# Editing a nanobody against Helicobacter acyl carrier protein

The starting design was a 114-residue nanobody that sat against a mostly helical face of acyl carrier protein from Helicobacter, using all three CDRs. Numbering runs sequentially along each chain and follows no antibody scheme.

Target sequence: MEQQVYEILSNILETPANAQTALSMSSCPAWTSLAHIDIIMSCEETFDIAFGQEDLPTLTSQEALIAKIAELVNAK

Starting nanobody: QVQLVESGGGLVQVGGSLRLSCVVSGSIKPYYIMGWYRQAPGKRREMVADIDFFGETEYAGSVKGRFTISRDNAKKTSYLQMNNVKPEDTGVYYCRLVQRDEYWGQGTQVTVSS

This is the structural model for those sequences.
């Protein structure tokens, strides 16, 4: 699960993503509003989940994405 | 199919105000960027304002301080509040929506008269 998130982030942001990185919209210039759209949609497609509208403002870092995806996948 | 429908265009006096609306129809999730563009006769279509789903906005220098873009995600609607309009604001105003694909409305005419 986490490795798939790292692959999504690294492909879209064109930067290394792994357990030692701390990528976020505030720290990564490539993480633009357009990139964010791709990241969110790619995560939903990859894990067959849907993020809640109230959660979308919080999904701005690799840690936040991983935590929410794990929560939604386990609730299935 | 995603469709954009603009409304609110028309005739407005110099110094007056007008509010444009753009309603998004079809099955689409709310994480998209909305914007307004305009085209005057004989000129290229130019950006007027953008708003992302975080609510962050950008404006063309020629409209900054006079126009305000906003959005209502529950209604899938974008608004362009045009205040203190000038003759150079005359043109066809187009709504734009960007997700993975780009979508455009058919445009609404705004005419500023003296």
């Amino acid at each position: 699960m986490e490795q798939q998130v790292y692959e999504i982030l690294s492909n879209i942001l064109e930067t290394p993503a792994n357990a030692q990185t701390a990528l976020s919209m505030s720290s990564c210039p490539a993480w633009t509003s357009l990139a964010h759209i791709d990241i969110i949609m790619s995560c939903e497609e990859t894990f067959d989940i849907a993020f809640g509208q109230e959660d979308l403002p919080t999904l701005t870092s690799q840690e936040a994405l991983i935590a929410k995806i794990a929560e939604l996948v386990n609730a299935k | 199919q995603v469709q954009l429908v603009e409304s609110g265009g028309g005739l407005v006096q110099v110094g007056g105000s007008l509010r444009l609306s753009c309603v998004v129809s079809g099955s689409i999730k709310p994480y998209y960027i909305m914007g307004w563009y305009r085209q005057a006769p004989g000129k290229r279509r130019e950006m007027v304002a953008d708003i992302d789903f975080f609510g962050e906005t950008e404006y063309a220098g020629s409209v900054k301080g006079r126009f305000t873009i906003s959005r209502d995600n529950a209604k899938k609607t974008s608004y362009l509040q045009m205040n203190n309009v000038k003759p150079e604001d005359t043109g066809v105003y187009y709504c734009r929506l960007v997700q993975r694909d780009e979508y455009w409305g058919q445009g609404t005419q705004v005419t500023v008269s003296s």

All the structures and outcomes here came from computer models, and none was measured experimentally.

In CDR1, K29 formed a salt bridge with target E44, P30 touched target Q53, Y31 lay over target I40, and I33 covered target S33, L34 and I37. In CDR2, D52 hydrogen-bonded to target S33, while F53 and F54 flanked target H36. In CDR3, Q99 and R100 rested on target M41, with R100 reaching the acidic residues nearby. Edits always refer to the binder, and each trial was compared with the parent sequence, the best design up to that point.

## CDR1 and CDR2 around target S33 and I37

In trial 1, Y31->L and F53->Q raised predicted binding by a large margin. Y31 had packed against target I40, M41, E44 and L56 and hydrogen-bonded to E44, whereas the smaller leucine settled on I37 and I40. Binder F53 had only leaned on target H36 and I37. Glutamine still touched I37 and added hydrogen bonds to H36 and the S33 backbone.

Leucine suits an aliphatic patch and an amide suits a polar edge, so either edit could have helped. Both were carried into the new parent sequence.

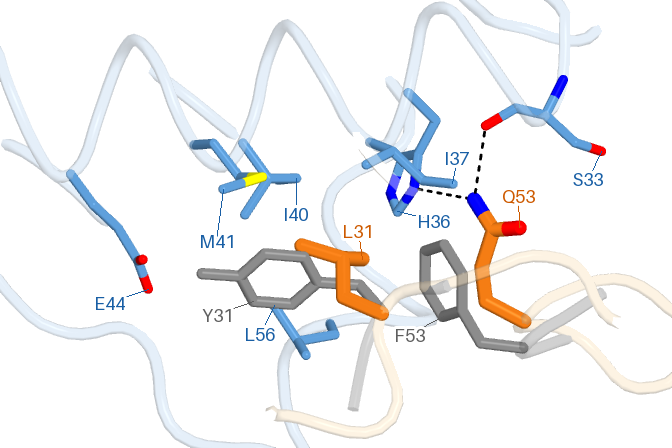
Y31->L and F53->Q near target S33, H36, I37, I40 and E44, with old side chains in gray, new ones in orange and target residues in blue. Each close-up shows one of several predicted models, with close polar atoms joined by dashes; the discussion ignores those that don't recur across predictions.

Trial 2, D52->N, was a probable wash for predicted binding. Asparagine kept the hydrogen bond to target S33, though it packed less against that residue. A serine hydroxyl can pair with an amide or a carboxylate, so the charge seemed dispensable here. The parent sequence kept D52.

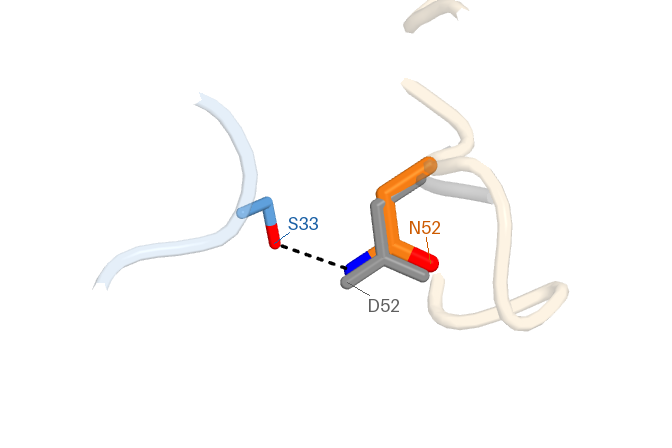
D52->N beside target S33.

## CDR3 and the acidic patch

In trial 3, R100->I made predicted binding weaker. Arginine had formed salt bridges with target D38 and E45, hydrogen-bonded to S42 and laid its stem on M41. Isoleucine retained only the M41 contact. The likely cost was the loss of a long, positively charged side chain facing acidic ones, and R100 stayed.

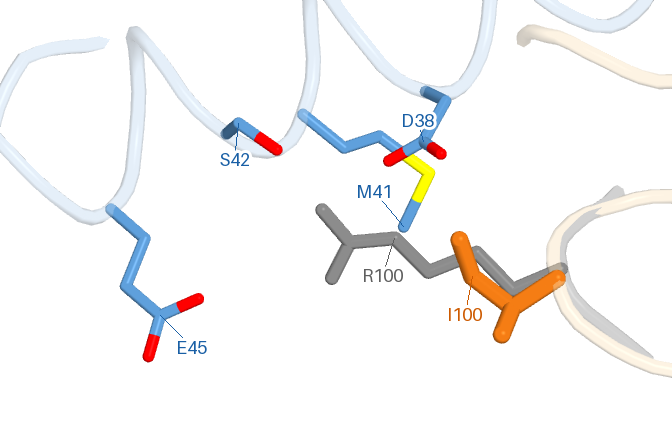
R100->I facing target D38, M41, S42 and E45.

## Binder position 33 and the surrounding loops

Given I33->D in trial 4, predicted binding dropped. Isoleucine had covered target S33, L34 and I37. Aspartate hydrogen-bonded to S33 and still touched L34, but left I37. Binder D52 lost its own bond to target S33, and binder Q53 exchanged its packing on S33 and I37 for a further bond to S33.

In this setting, the new polar contacts apparently did not repay the lost hydrophobic cover, even with binder L31 now reaching target L56 and V98 reaching L34. The edit was not kept.

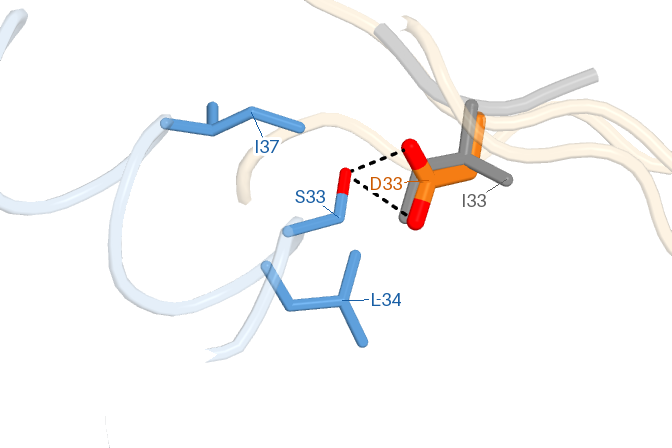
I33->D against target S33, L34 and I37.

Taken together in trial 5, I33->D and D52->N appeared to disfavor binding in the model. D33 again bonded to target S33 and gave up I37, while N52 merely rested against S33. Binder F54 also slipped off target T60. Removing the neighboring negative charge did not rescue the aspartate, which argued against repulsion from D52 as the whole problem. Neither edit was retained.

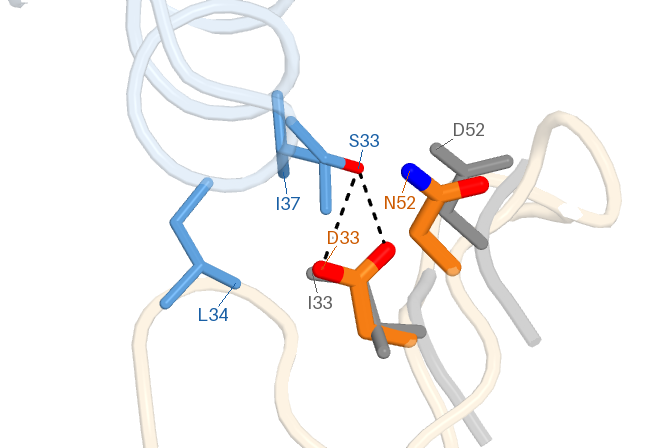
I33->D and D52->N beside target S33, L34 and I37.

In trial 6, I33->F and Q99->M lowered predicted binding sharply. Despite its size, phenylalanine touched only target L34, losing S33 and I37. Methionine left target M41, where the glutamine had rested, and just grazed I37. Both new side chains were hydrophobic, yet seemed to fit less well. The pair was dropped without showing which mattered more.

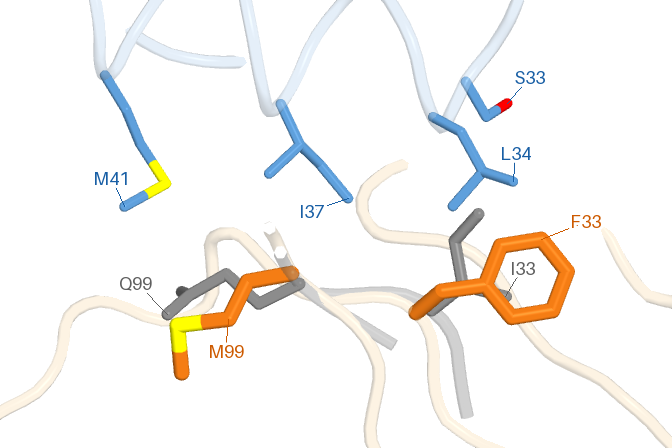
I33->F and Q99->M near target S33, L34, I37 and M41.

## Along the helix from target H36 to E45

Trial 7, K29->S with Q53->F, was a probable and large impairment of modelled binding. Lysine had made a salt bridge with target E44 and a hydrogen bond to the backbone of target F51, while the short serine found no lasting partner. Phenylalanine gave up the glutamine's bonds to target S33 and H36 and lay on L56 and P57 instead. Polar anchors vanished in both loops, so either edit could have been responsible, and both were discarded.

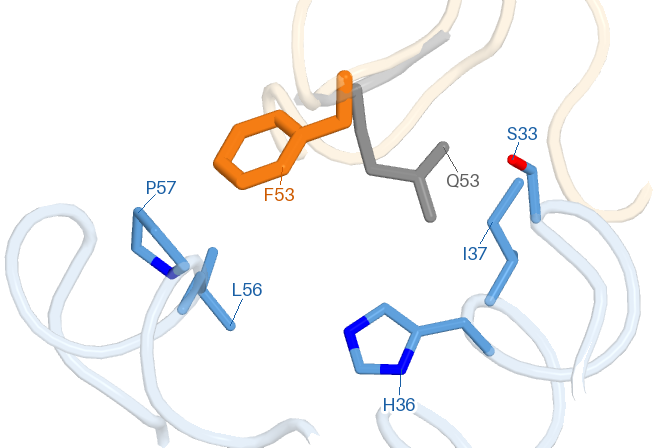
Q53->F among target S33, H36, I37, L56 and P57.

In trial 8, Q99->V made computed binding weaker. Valine packed on target M41 just as glutamine had, and elsewhere binder K29 gained contact with target L56 and R100 bonded to the D38 backbone. The contacts did not explain the decline. Q99 stayed.

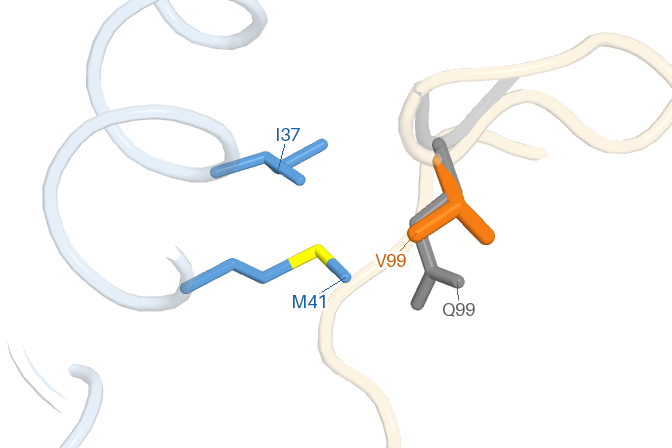
Q99->V near target I37 and M41.

Given Y32->I and R100->I in trial 9, predicted binding fell steeply. Y32 had only brushed target I37, whereas R100 had held the acidic patch. The variant could not be placed reliably, so its contacts were unknown. R100->I had already hurt alone, and the larger fall hinted that Y32 mattered too, perhaps by shaping CDR1. The parent sequence was unchanged.

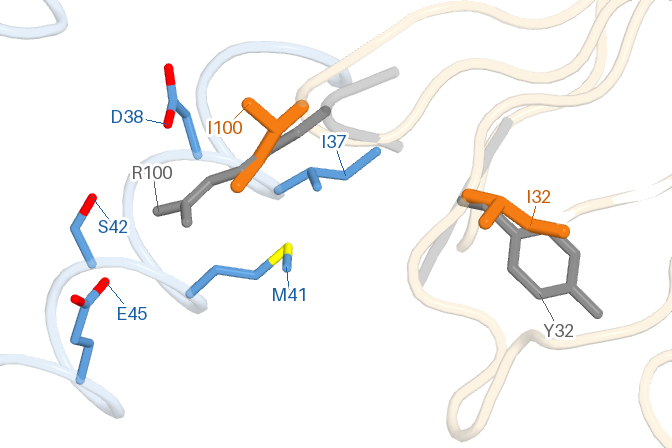
Y32->I and R100->I near target I37, D38, M41, S42 and E45.

## CDR1 and CDR2 against target F51 to P57

Taken on its own in trial 10, P30->L appeared to favor binding in the model. Proline had touched only target Q53, but leucine spread across target F51, G52, Q53 and L56. The loop also rearranged: binder L31 left target I37 and I40 and made a backbone hydrogen bond to target Q53, while binder Y32 took over those isoleucines.

Both the longer side chain and release from proline's backbone constraint may have contributed. L30 joined the parent sequence.

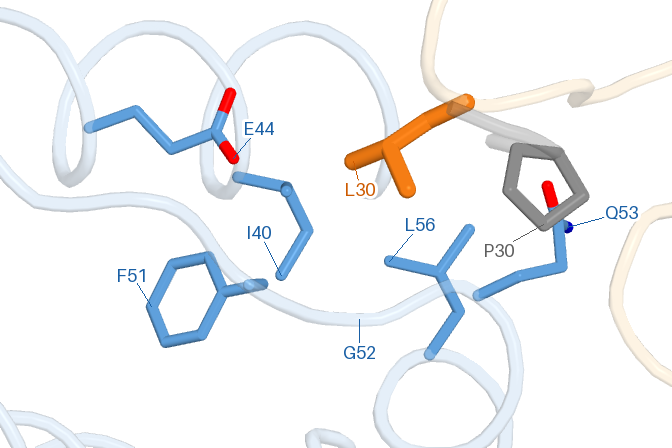
P30->L near target F51, G52, Q53 and L56, with the old binder overlaid on the new pose.

In trial 11, L31->Y and Q53->F lowered predicted binding greatly. Tyrosine returned to target I40, M41 and L56 and its hydrogen bond with E44, replacing L31's backbone bond to target Q53. Phenylalanine traded the bonds to target S33 and H36 for packing on L56 and P57. Meanwhile, binder L30 lost target F51, G52 and L56, possibly crowded out by the rings. This reversal of trial 1 was not kept.

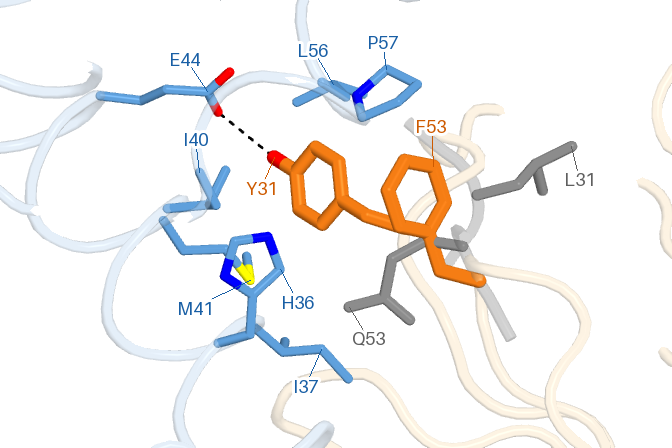
L31->Y and Q53->F near target H36, I40, M41, E44, L56 and P57.

Trial 12, D52->N with Q53->F, was a probable major impairment in the model. N52 scarcely reached target S33, and F53 packed on target H36, L56 and P57 without the glutamine's hydrogen bonds. Binder L30 and Y32 also lost some packing. Since D52->N had been neutral in an earlier parent sequence, suspicion fell on the phenylalanine, or on both edits releasing target S33 at once. Neither was carried forward.

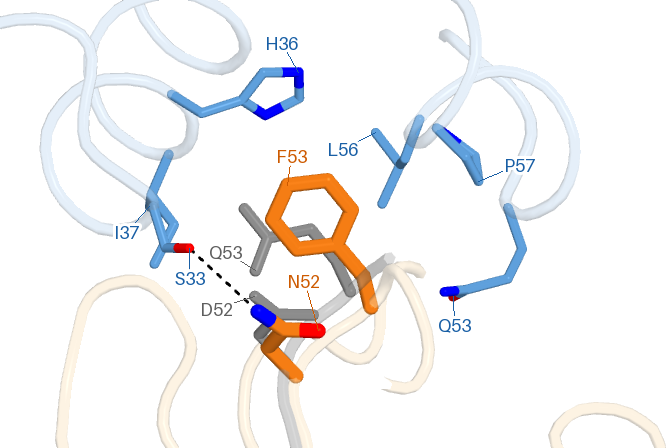
D52->N and Q53->F near target S33, H36, L56 and P57.

In trial 13, I33->D and Q53->F made predicted binding stronger. D33 gave up target I37 but kept L34 and hydrogen-bonded to S33. F53 lost the glutamine's bond to target H36, but packed on L56 and P57 while its own backbone bonded to S33. Binder L31 returned to target I37 and I40, and L30 exchanged its packing on target F51, G52 and Q53 for a backbone bond to target Q53.

Each edit had previously appeared only in losing variants. Plausibly, aspartate now secured target S33, the ring covered a hydrophobic patch, and L31 looked after I37. The gain belonged to the combination, with L30 present, and both edits entered the parent sequence.

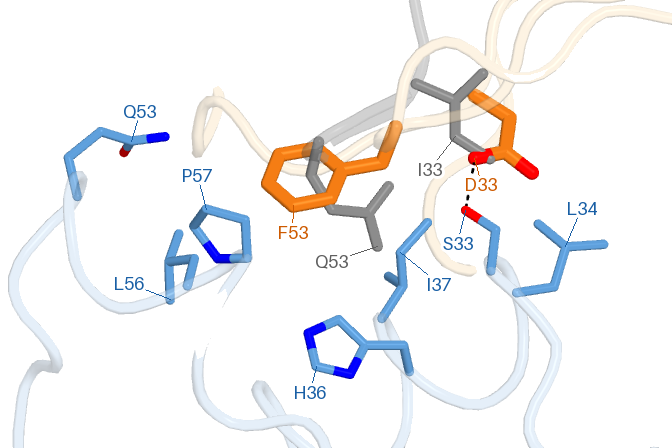
I33->D and Q53->F near target S33, L34, H36, I37, L56 and P57.

Given F53->S in trial 14, predicted binding dropped far. No trustworthy placement emerged for the variant. Serine could in principle make the same backbone bond to target S33, but was too small to replace the ring on L56 and P57, suggesting that this packing now mattered. F53 stayed.

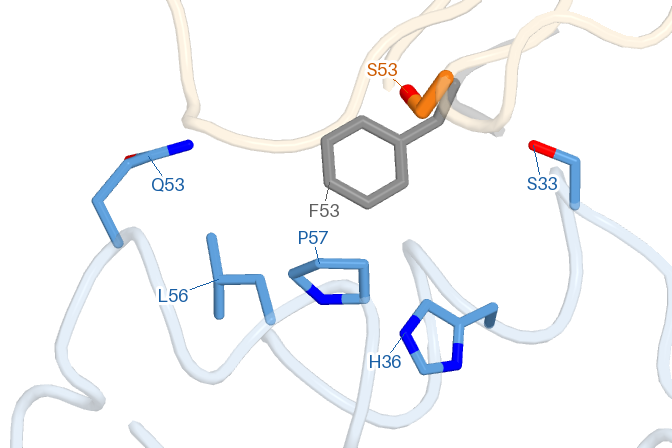
F53->S near target S33, H36, L56 and P57, with the variant overlaid on the earlier design's pose.

Taken together in trial 15, F53->W and Q99->F appeared to disfavor binding strongly in the model. The original residues had rested on target L56 and P57 and on M41, respectively, but the new arrangement was too uncertain to read. Extra bulk at either site might have prevented a close fit. Both edits were dropped.

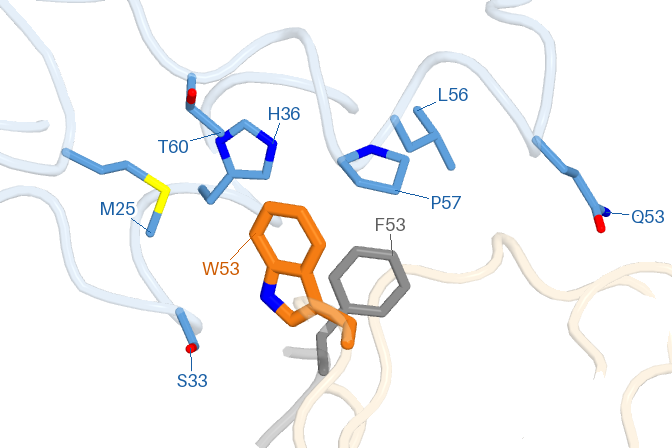
F53->W near target M25, S33, H36, L56, P57 and T60.

In trial 16, L30->Q and L31->F lowered predicted binding substantially. Q30 preserved the backbone bond to target Q53, and F31 kept target I37, I40 and L56 while adding H36. The contacts offered no clear reason, although the result fitted the poor showing of designs with tyrosine at binder position 31. Both leucines stayed.

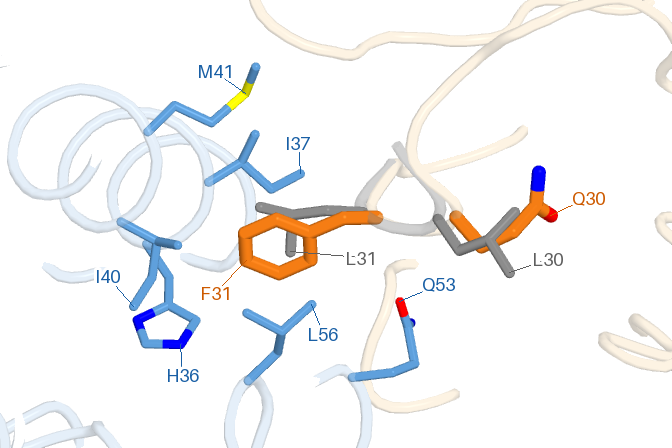
L30->Q and L31->F near target H36, I37, I40, Q53 and L56.

Trial 17, L30->I with F53->L, was a probable severe impairment, with no dependable model of the complex. Isoleucine's branch near the main chain might have disturbed L30's backbone bond to target Q53, and leucine lacked the flat face that F53 had presented to target L56 and P57. Conserving hydrophobicity seemed insufficient, and the pair was discarded.

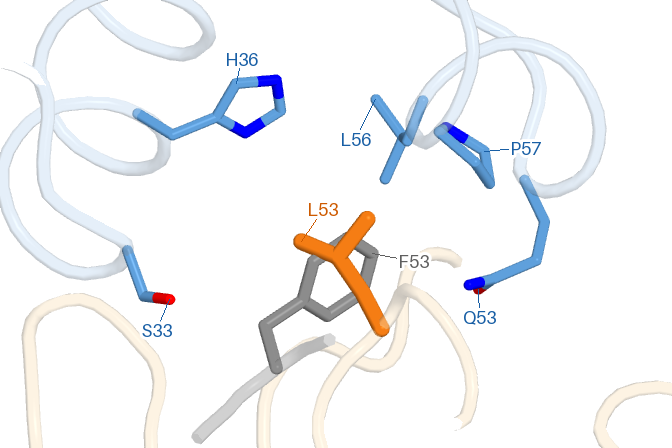
F53->L near target S33, H36, L56 and P57.

## CDR3 over target M41

In trial 18, R100->W made predicted binding much weaker, and the variant's position on the target was unresolved. Tryptophan might cover target M41, but could not replace arginine's salt bridges with D38 and E45. As with isoleucine, the missing charge was a likely cause, and R100 stayed.

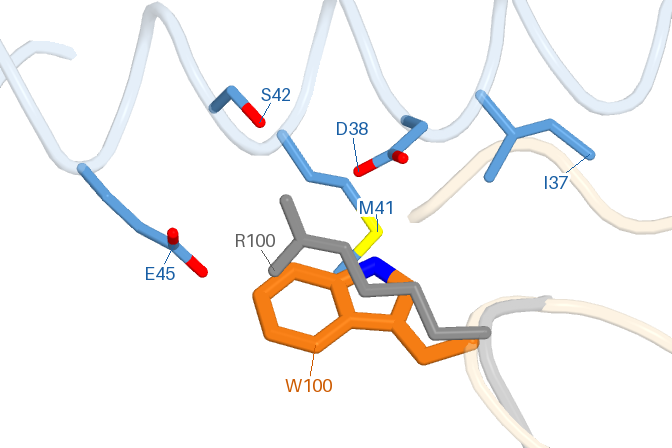
R100->W near target D38, M41, S42 and E45, with the variant overlaid on the earlier design's pose.

## What this target wants from a binder

The best design came from trial 13. It differed from the start by P30->L, Y31->L and I33->D, with F53 restored. Its predicted binding was far better than the start's, and its interface was modelled with confidence.

Final nanobody: QVQLVESGGGLVQVGGSLRLSCVVSGSIKLLYDMGWYRQAPGKRREMVADIDFFGETEYAGSVKGRFTISRDNAKKTSYLQMNNVKPEDTGVYYCRLVQRDEYWGQGTQVTVSS

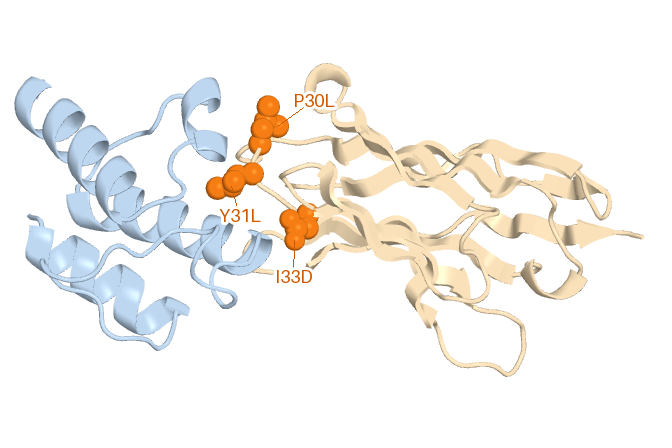
The whole final complex, with the target in pale blue, the binder in pale orange and side chains that differ from the start as orange spheres.

The predictions favored a hydrophobic center with polar anchors around it. At the center, they preferred binder L31 on target I37, I40 and L56, with L30 beside it bonding through its backbone to target Q53. At the acidic edge, they favored R100 against target D38 and E45, and Q99 on M41. Binder K29 paired with target E44, and F54 covered target M25, H36, P57 and T60, though neither was tested by a single edit.

Binder positions 33 and 53 were best chosen together. The predictions supported isoleucine with glutamine or, better still with L30 present, aspartate on target S33 with phenylalanine on target L56 and P57. They disfavored mixing those pairs, shrinking F53 to serine, and replacing R100 with a hydrophobic residue. Designs that added rings at binder positions 31, 33 or 99 also fared poorly, although those edits always came with others.